Swapping residues in a minibinder for an SbsA Ig-like domain

The target is an SbsA Ig-like domain-containing protein from Cystobacterineae.

Target sequence: MRRLLWVGLLGCAGCLEPGDPFLSAADTKPPEVVSTEPGPGGTVSARGTVQILFSERMETRTLRPGIAVFEGRVEVPLTVTAPPELEGEDGVERGDVPSTITVSAEAGSFTPGTAYTLVLRTLLTDSQGNPLAQEVRVPFRTEP

Starting binder sequence: DLRGYKYEVKTLEFVYENGEMYLRMIPGLGPQYFKTLKQAKAMKARIERKYPDALVFLRRLPPQ

Predicted structure:
Amino acid sequence: MRRLLWVGLLGCAGCLEPGDPFLSAADTKPPEVVSTEPGPGGTVSARGTVQILFSERMETRTLRPGIAVFEGRVEVPLTVTAPPELEGEDGVERGDVPSTITVSAEAGSFTPGTAYTLVLRTLLTDSQGNPLAQEVRVPFRTEP
Amino acid sequence: DLRGYKYEVKTLEFVYENGEMYLRMIPGLGPQYFKTLKQAKAMKARIERKYPDALVFLRRLPPQ
Repeated sequence: MRRLLWVGLLGCAGCLEPGDPFLSAADTKPPEVVSTEPGPGGTVSARGTVQILFSERMETRTLRPGIAVFEGRVEVPLTVTAPPELEGEDGVERGDVPSTITVSAEAGSFTPGTAYTLVLRTLLTDSQGNPLAQEVRVPFRTEP
Repeated sequence: DLRGYKYEVKTLEFVYENGEMYLRMIPGLGPQYFKTLKQAKAMKARIERKYPDALVFLRRLPPQ
């Protein structure tokens, strides 16, 4: 027990430095945005959804604050749907599986014929606590 | 060097500053490492009781 606390403190020394494991390019494996539907500059029905494929499972508590859709500077209220959590053999969440997050307007429809920007913020975090490395912005439009 | 340790418990809190929300380690509570899942789960539960609004990540360490 005493040795475990000692090792924990030694591990914390790395966290006090700039570029600790989850902030360091050398030691972190951040989640990636593999694709979106619609893709950049693409079009979707106003009553449709925007789908985001991540390279791995995302921490669901970061989805709502981490995903936004803007019409200009006005944020659209969203419904965000994630797939169910998967649990590995030892009871630890299995995070290495690509996952799709579905986004729709909370009101049931975007405005037709309108330009929007999907914003995926660095608050977005995988199931291991690694944040998205850079903000991703995806322009899209709705059909007239 | 974390030879023999198989599990990590990492704690992040939400912070709202300057109109932005982000995640940050709680001061004095950095990543902690354990050899057994039982120890890691016990620590995760203890942190969650003390910091109910924090995100506590338990992961198996990747192969080196």

Every structure and change in binding described here is a computer prediction, not a laboratory observation.

1. R59F ranks higher than the starting binder. On the binder's fourth strand, both the old arginine and the new phenylalanine lie against target Q128, and a flat, uncharged ring may suit that glutamine better. The pose shifts: binder K10 trades its contact with target G129 for a hydrogen bond to the target Q128 backbone, and binder F57 leaves target T125. This design becomes the template, the best so far and the base for further swaps.

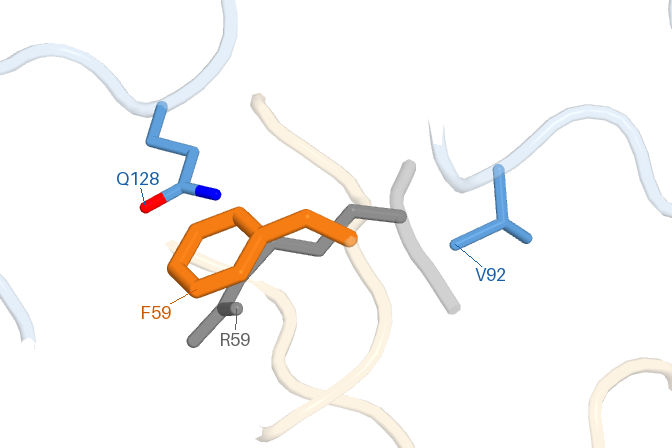
R59F beside target V92 and Q128, with the old side chain in gray, the new one in orange and target residues in blue. Dashes in these pictures mark polar contacts in a single prediction; the discussion ignores those that don't recur across predictions.

2. With I47V, the ranking is about the same. Neither side chain at this helix position keeps a steady hold on the target, which may be why trimming a carbon matters little. The template keeps I47.

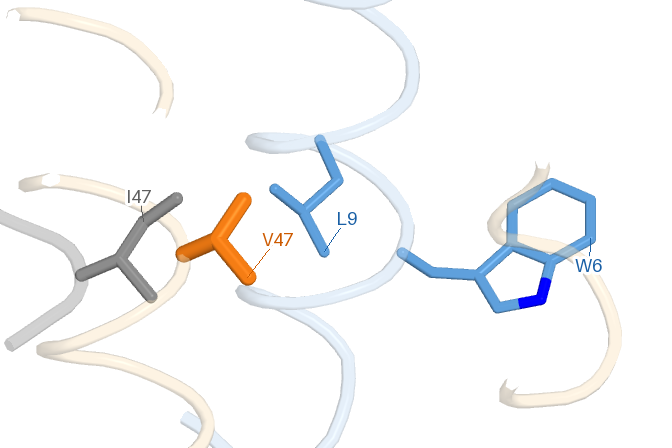
I47V with target W6 and L9.

3. F57L ranks far lower and is dropped. In the template, this fourth-strand phenylalanine rests against target E59, S127, Q128 and G129. Leucine is also hydrophobic, but probably cannot cover that patch as a broad ring does. No reliable pose emerges, so its own contacts are unknown.

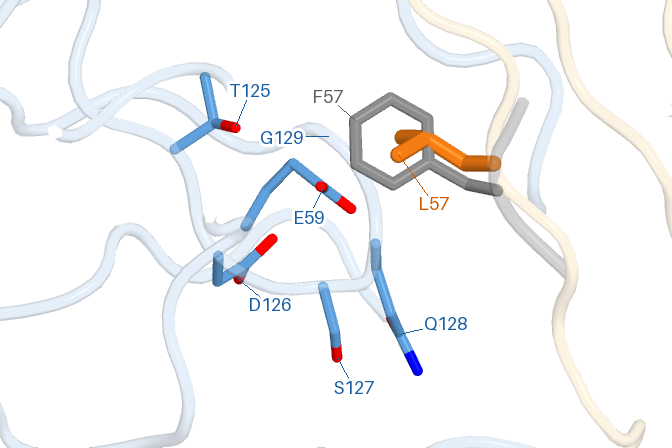
F57L with target E59 and the loop from T125 to G129.

4. L2T ranks roughly level with the template, which stays as it is. Leucine, in the binder's opening loop, leans on target F22 and L23, whereas threonine only grazes F22. That hydrophobic contact appears to contribute little.

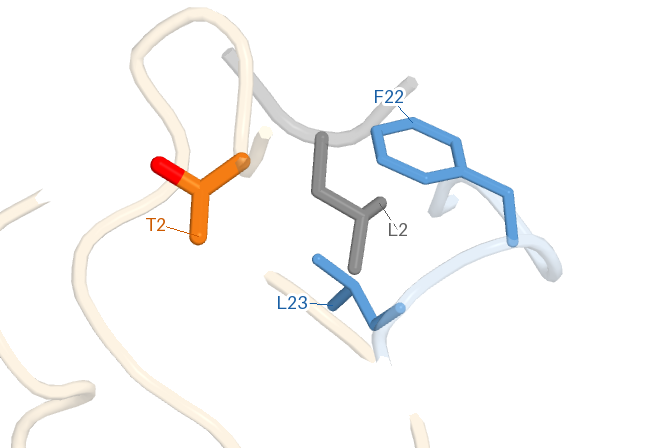
L2T near target F22 and L23, with the old binder overlaid on the new pose.

5. A54G+F59R ranks far worse and is set aside. Binder loop position 54 keeps its backbone hydrogen bond to target R61, while the restored arginine touches target D27 as well as Q128. Undoing the earlier gain at 59 probably explains some of the fall, and a flexible glycine may add to it.

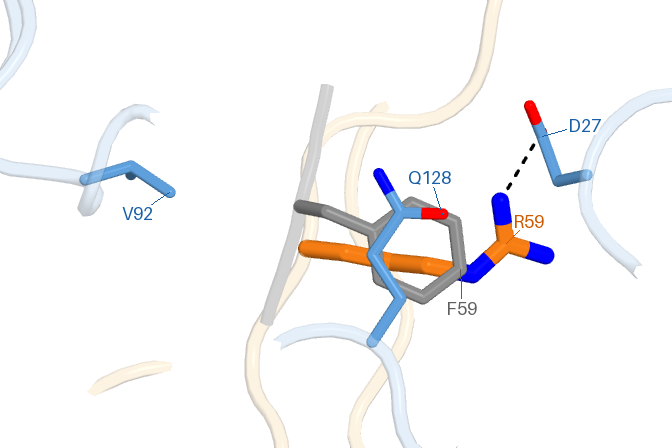
F59R with target D27, V92 and Q128.

6. Q32V+F59R also ranks far below the template. On the binder's third strand, glutamine's contact with target L10 gives way to valine's faint touch on target L16. Arginine still meets target Q128, but binder K10 loses its hydrogen bond there. New contacts with target P65 and T125 evidently do not compensate, and neither swap is kept.

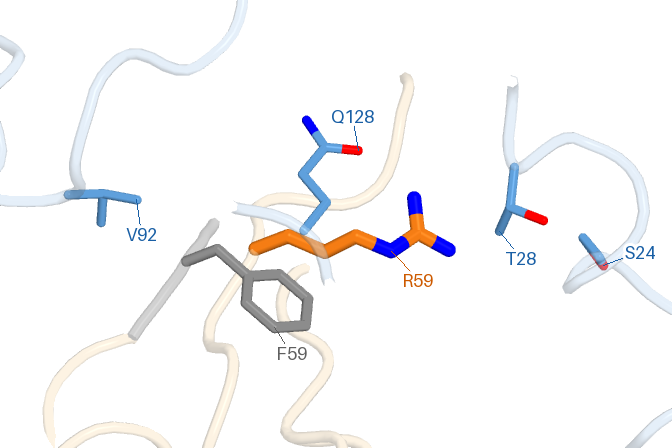
F59R with target S24, T28, V92 and Q128.

7. The F14V design ranks lower, so phenylalanine stays. From the first strand, its ring reaches target P65 and L123, a hydrophobic patch for which valine seems too short. The backbone hydrogen bond to target R61 also moves from binder A54 to V56.

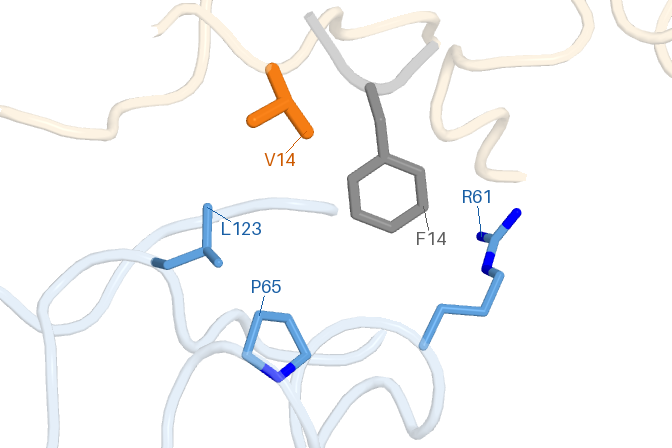
F14V with target R61, P65 and L123.

8. G30Y+Q32V ranks worse and is discarded. Binder loop position 30 has no steady target contact as either residue, while position 32 leaves target L10 and just brushes C15. Binder Y33 exchanges its packing against target L23 for a hydrogen bond to target S24. The cost could come from these changes or from losing a glycine that helps the loop bend.

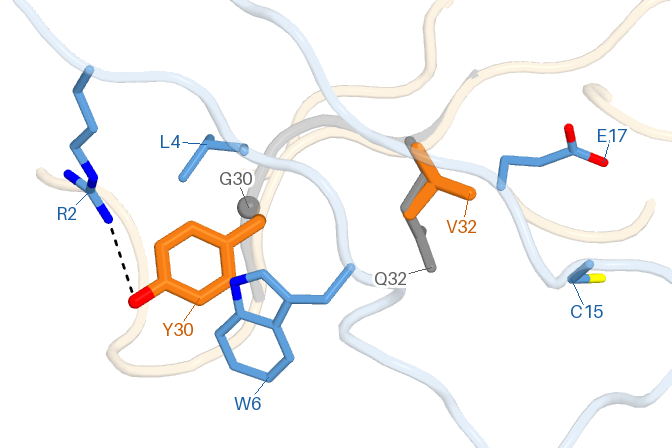
G30Y+Q32V near target W6, C15 and E17, with the old binder overlaid on the new pose.

9. L2M leaves the ranking essentially unchanged and is not adopted. Methionine gives up leucine's contacts with target F22 and L23 and finds no lasting replacement. As with threonine, the interface seems to depend little on this position.

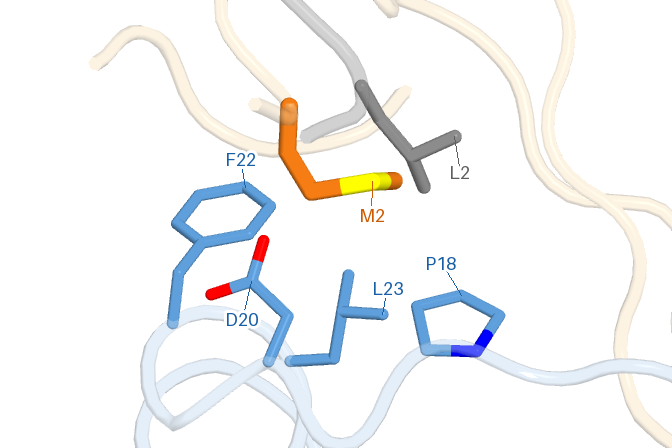
L2M with target P18, D20, F22 and L23.

10. L29S+F57W ranks far lower, and the template stands. Before the swaps, binder loop residue L29 only skims target W6, while binder F57 covers target E59 and S127 to G129. Afterwards, the binder cannot be placed with confidence. Tryptophan may be too bulky where leucine was too small, although the serine could share the blame.

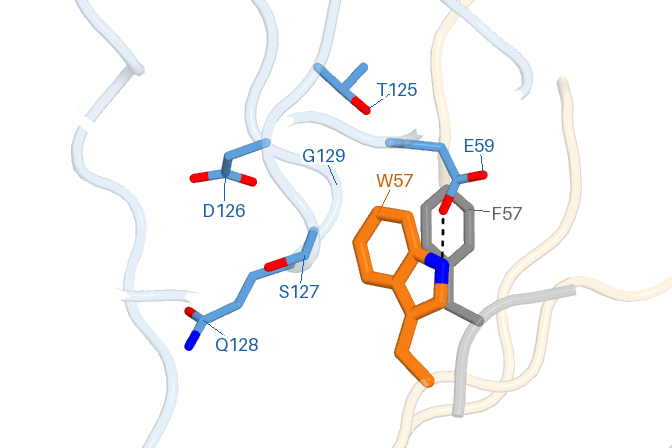
F57W with target E59 and the stretch from T125 to G129.

11. R60H ranks on a par with the template. At this fourth-strand position, histidine settles against target V92, which arginine hardly reaches. The closer contact brings no clear benefit, so R60 remains.

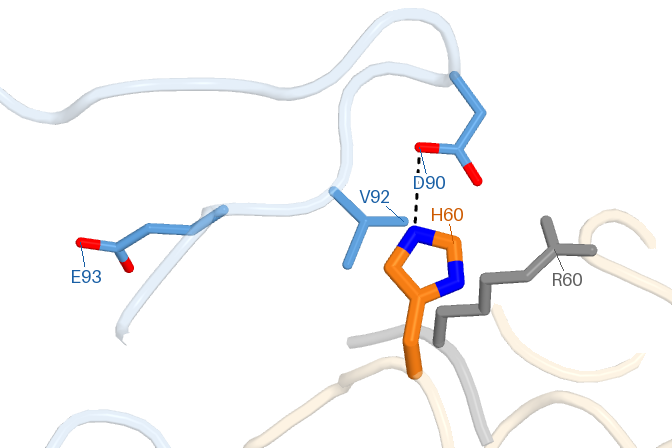
R60H with target D90, V92 and E93.

12. With M25L+K50W, the design ranks worse and is not kept. Binder loop position 25 has no stable target contact before or after. On the helix, tryptophan reaches target L10 where lysine had no steady partner, and binder Y7 picks up target D90. These added contacts do not explain the decline.

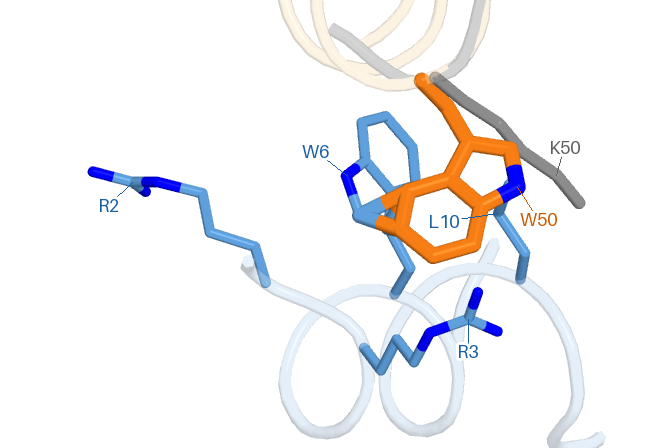
K50W near target R2, R3, W6 and L10, with the old binder overlaid on the new pose.

13. Q32E+F59Y ranks far worse, leaving the template unchanged. Glutamate loses glutamine's contact with target L10, and binder Y33 comes off target L23. Tyrosine lies against target Q128 as phenylalanine did. Either the new negative charge or the added hydroxyl may be unwelcome, but the two effects cannot be separated here.

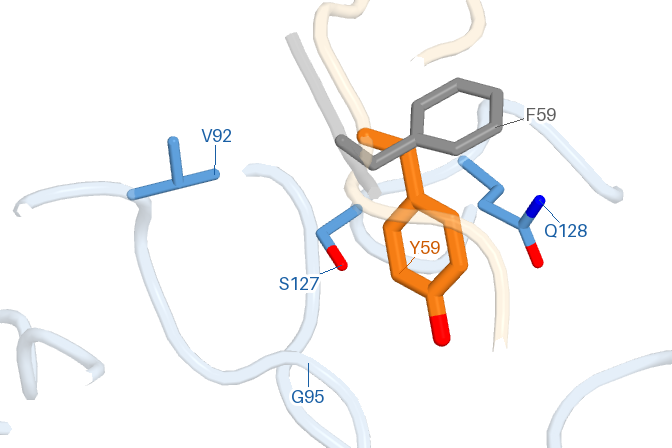
F59Y with target V92, G95, S127 and Q128.

14. Y7L+R60L ranks far lower and is rejected. In the template, first-strand Y7 sits against target V92 and binder R60 touches it lightly, but the new design yields no trustworthy pose. Since position 60 tolerated histidine, losing the tyrosine ring is a plausible cause, though leucine at 60 is not tested alone.

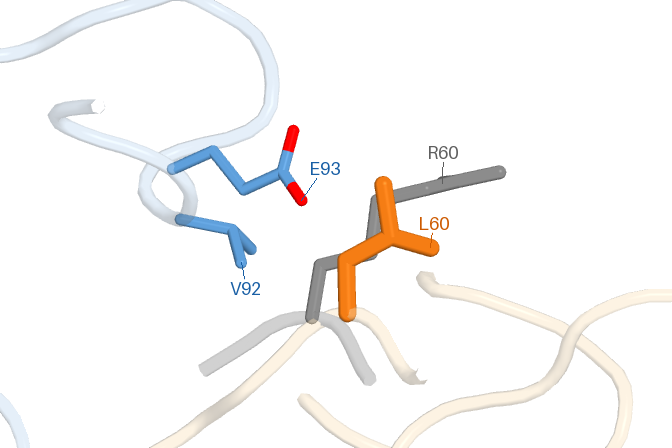
R60L near target V92 and E93, with the variant overlaid on the template's pose.

15. Y33M+L37A ranks far higher and becomes the new template. On the third strand, tyrosine met only target L23, whereas methionine runs along target L23, S24 and A25. On the helix, alanine retains just a trace of leucine's contact with target D90 and V92. As the pose shifts, binder Y7 gains target D90, binder E8 hydrogen-bonds to target S24, and binder P31 rests on that same serine. A flexible methionine and a smaller helix residue may let the binder seat better, but the credit belongs to the pair.

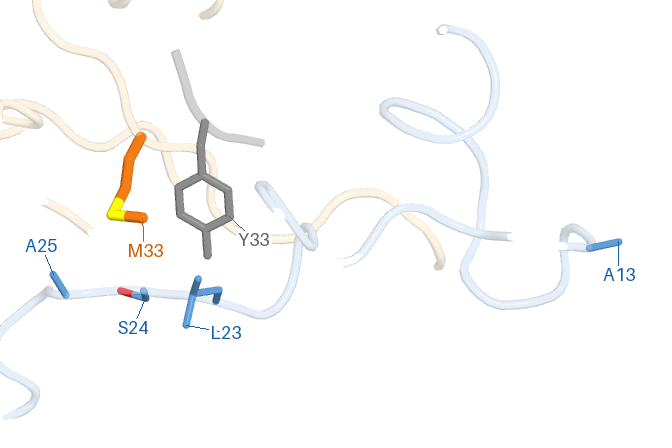
Y33M with target A13, L23, S24 and A25.

16. K41Y+F59N ranks far worse than the new template and is dropped. The helix lysine hydrogen-bonds to the backbone of target D90, while tyrosine bonds to that of target G91 and V92. Asparagine adds a hydrogen bond to the target Q128 backbone but loses the ring's contact with target A26, and binder K10 moves its bond from target Q128 to G129. The new polar contacts may be a poor substitute for the ring, or for lysine's charge near an aspartate.

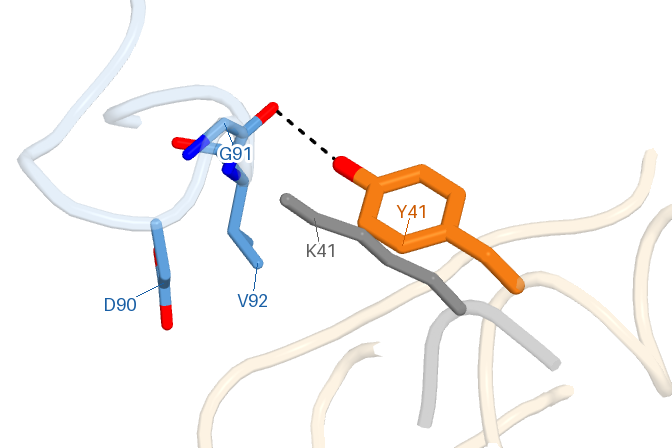
K41Y with target D90, G91 and V92.

17. Y22H+L61Q ranks lower and is not carried forward. Second-strand position 22 scarcely meets target L123 either way. Loop residue L61 lies against target A25 and A26, while glutamine only grazes target S24 and A25. Losing that nonpolar fit may outweigh the new hydrogen bonds from binder Q32 and M33 to the backbone of target G19 and D20.

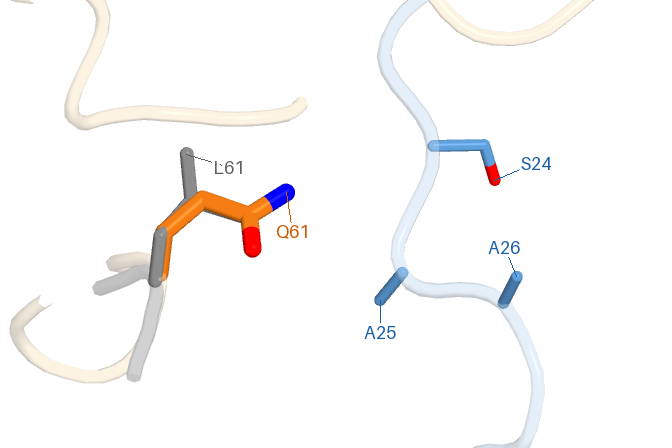
L61Q with target S24, A25 and A26.

The best design overall is design 15, which carries Y33M+L37A+R59F. It ranks far higher than the start, and its interface is predicted with confidence.

Final binder sequence: DLRGYKYEVKTLEFVYENGEMYLRMIPGLGPQMFKTAKQAKAMKARIERKYPDALVFLFRLPPQ

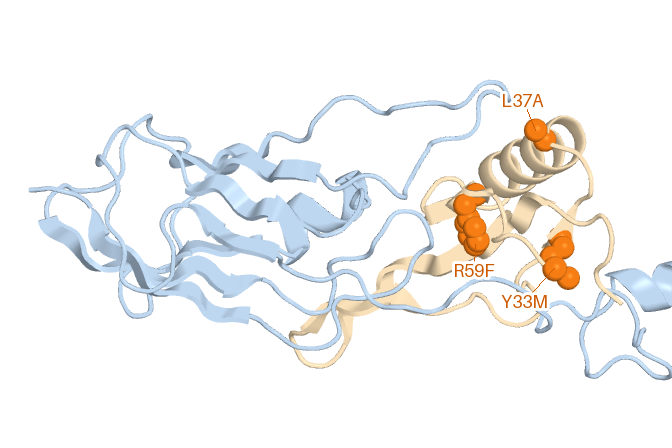
The final complex, with the target in pale blue, the binder in pale orange and the side chains changed by Y33M+L37A+R59F as orange spheres.

For this target, the predictions favor a fourth strand carrying two phenylalanines: F57 against target E59 and S127 to G129, and F59 against target A26 and Q128. They also favor a large hydrophobic residue at binder position 14, beside target L123. Single swaps support all three choices. Flexible M33 along target L23 to A25 and small A37 on the helix are favored as a pair.

Paired swaps suggest, less firmly, keeping the binder's aromatic Y7 and positive K41 near target D90, its nonpolar L61 against target A25 and A26, and its glutamine at 32. In the final model, polar links complete the interface: binder E8 to target S24, binder K10 to the target Q128 backbone, and a salt bridge from binder R60 to target D90.

The predictions argue against shrinking binder F14, resizing F57 or putting a more polar residue at 59, while the swaps tried at 2 and 47 make little difference. Extra contacts alone are a poor guide, since several designs gain packing or hydrogen bonds and still rank lower.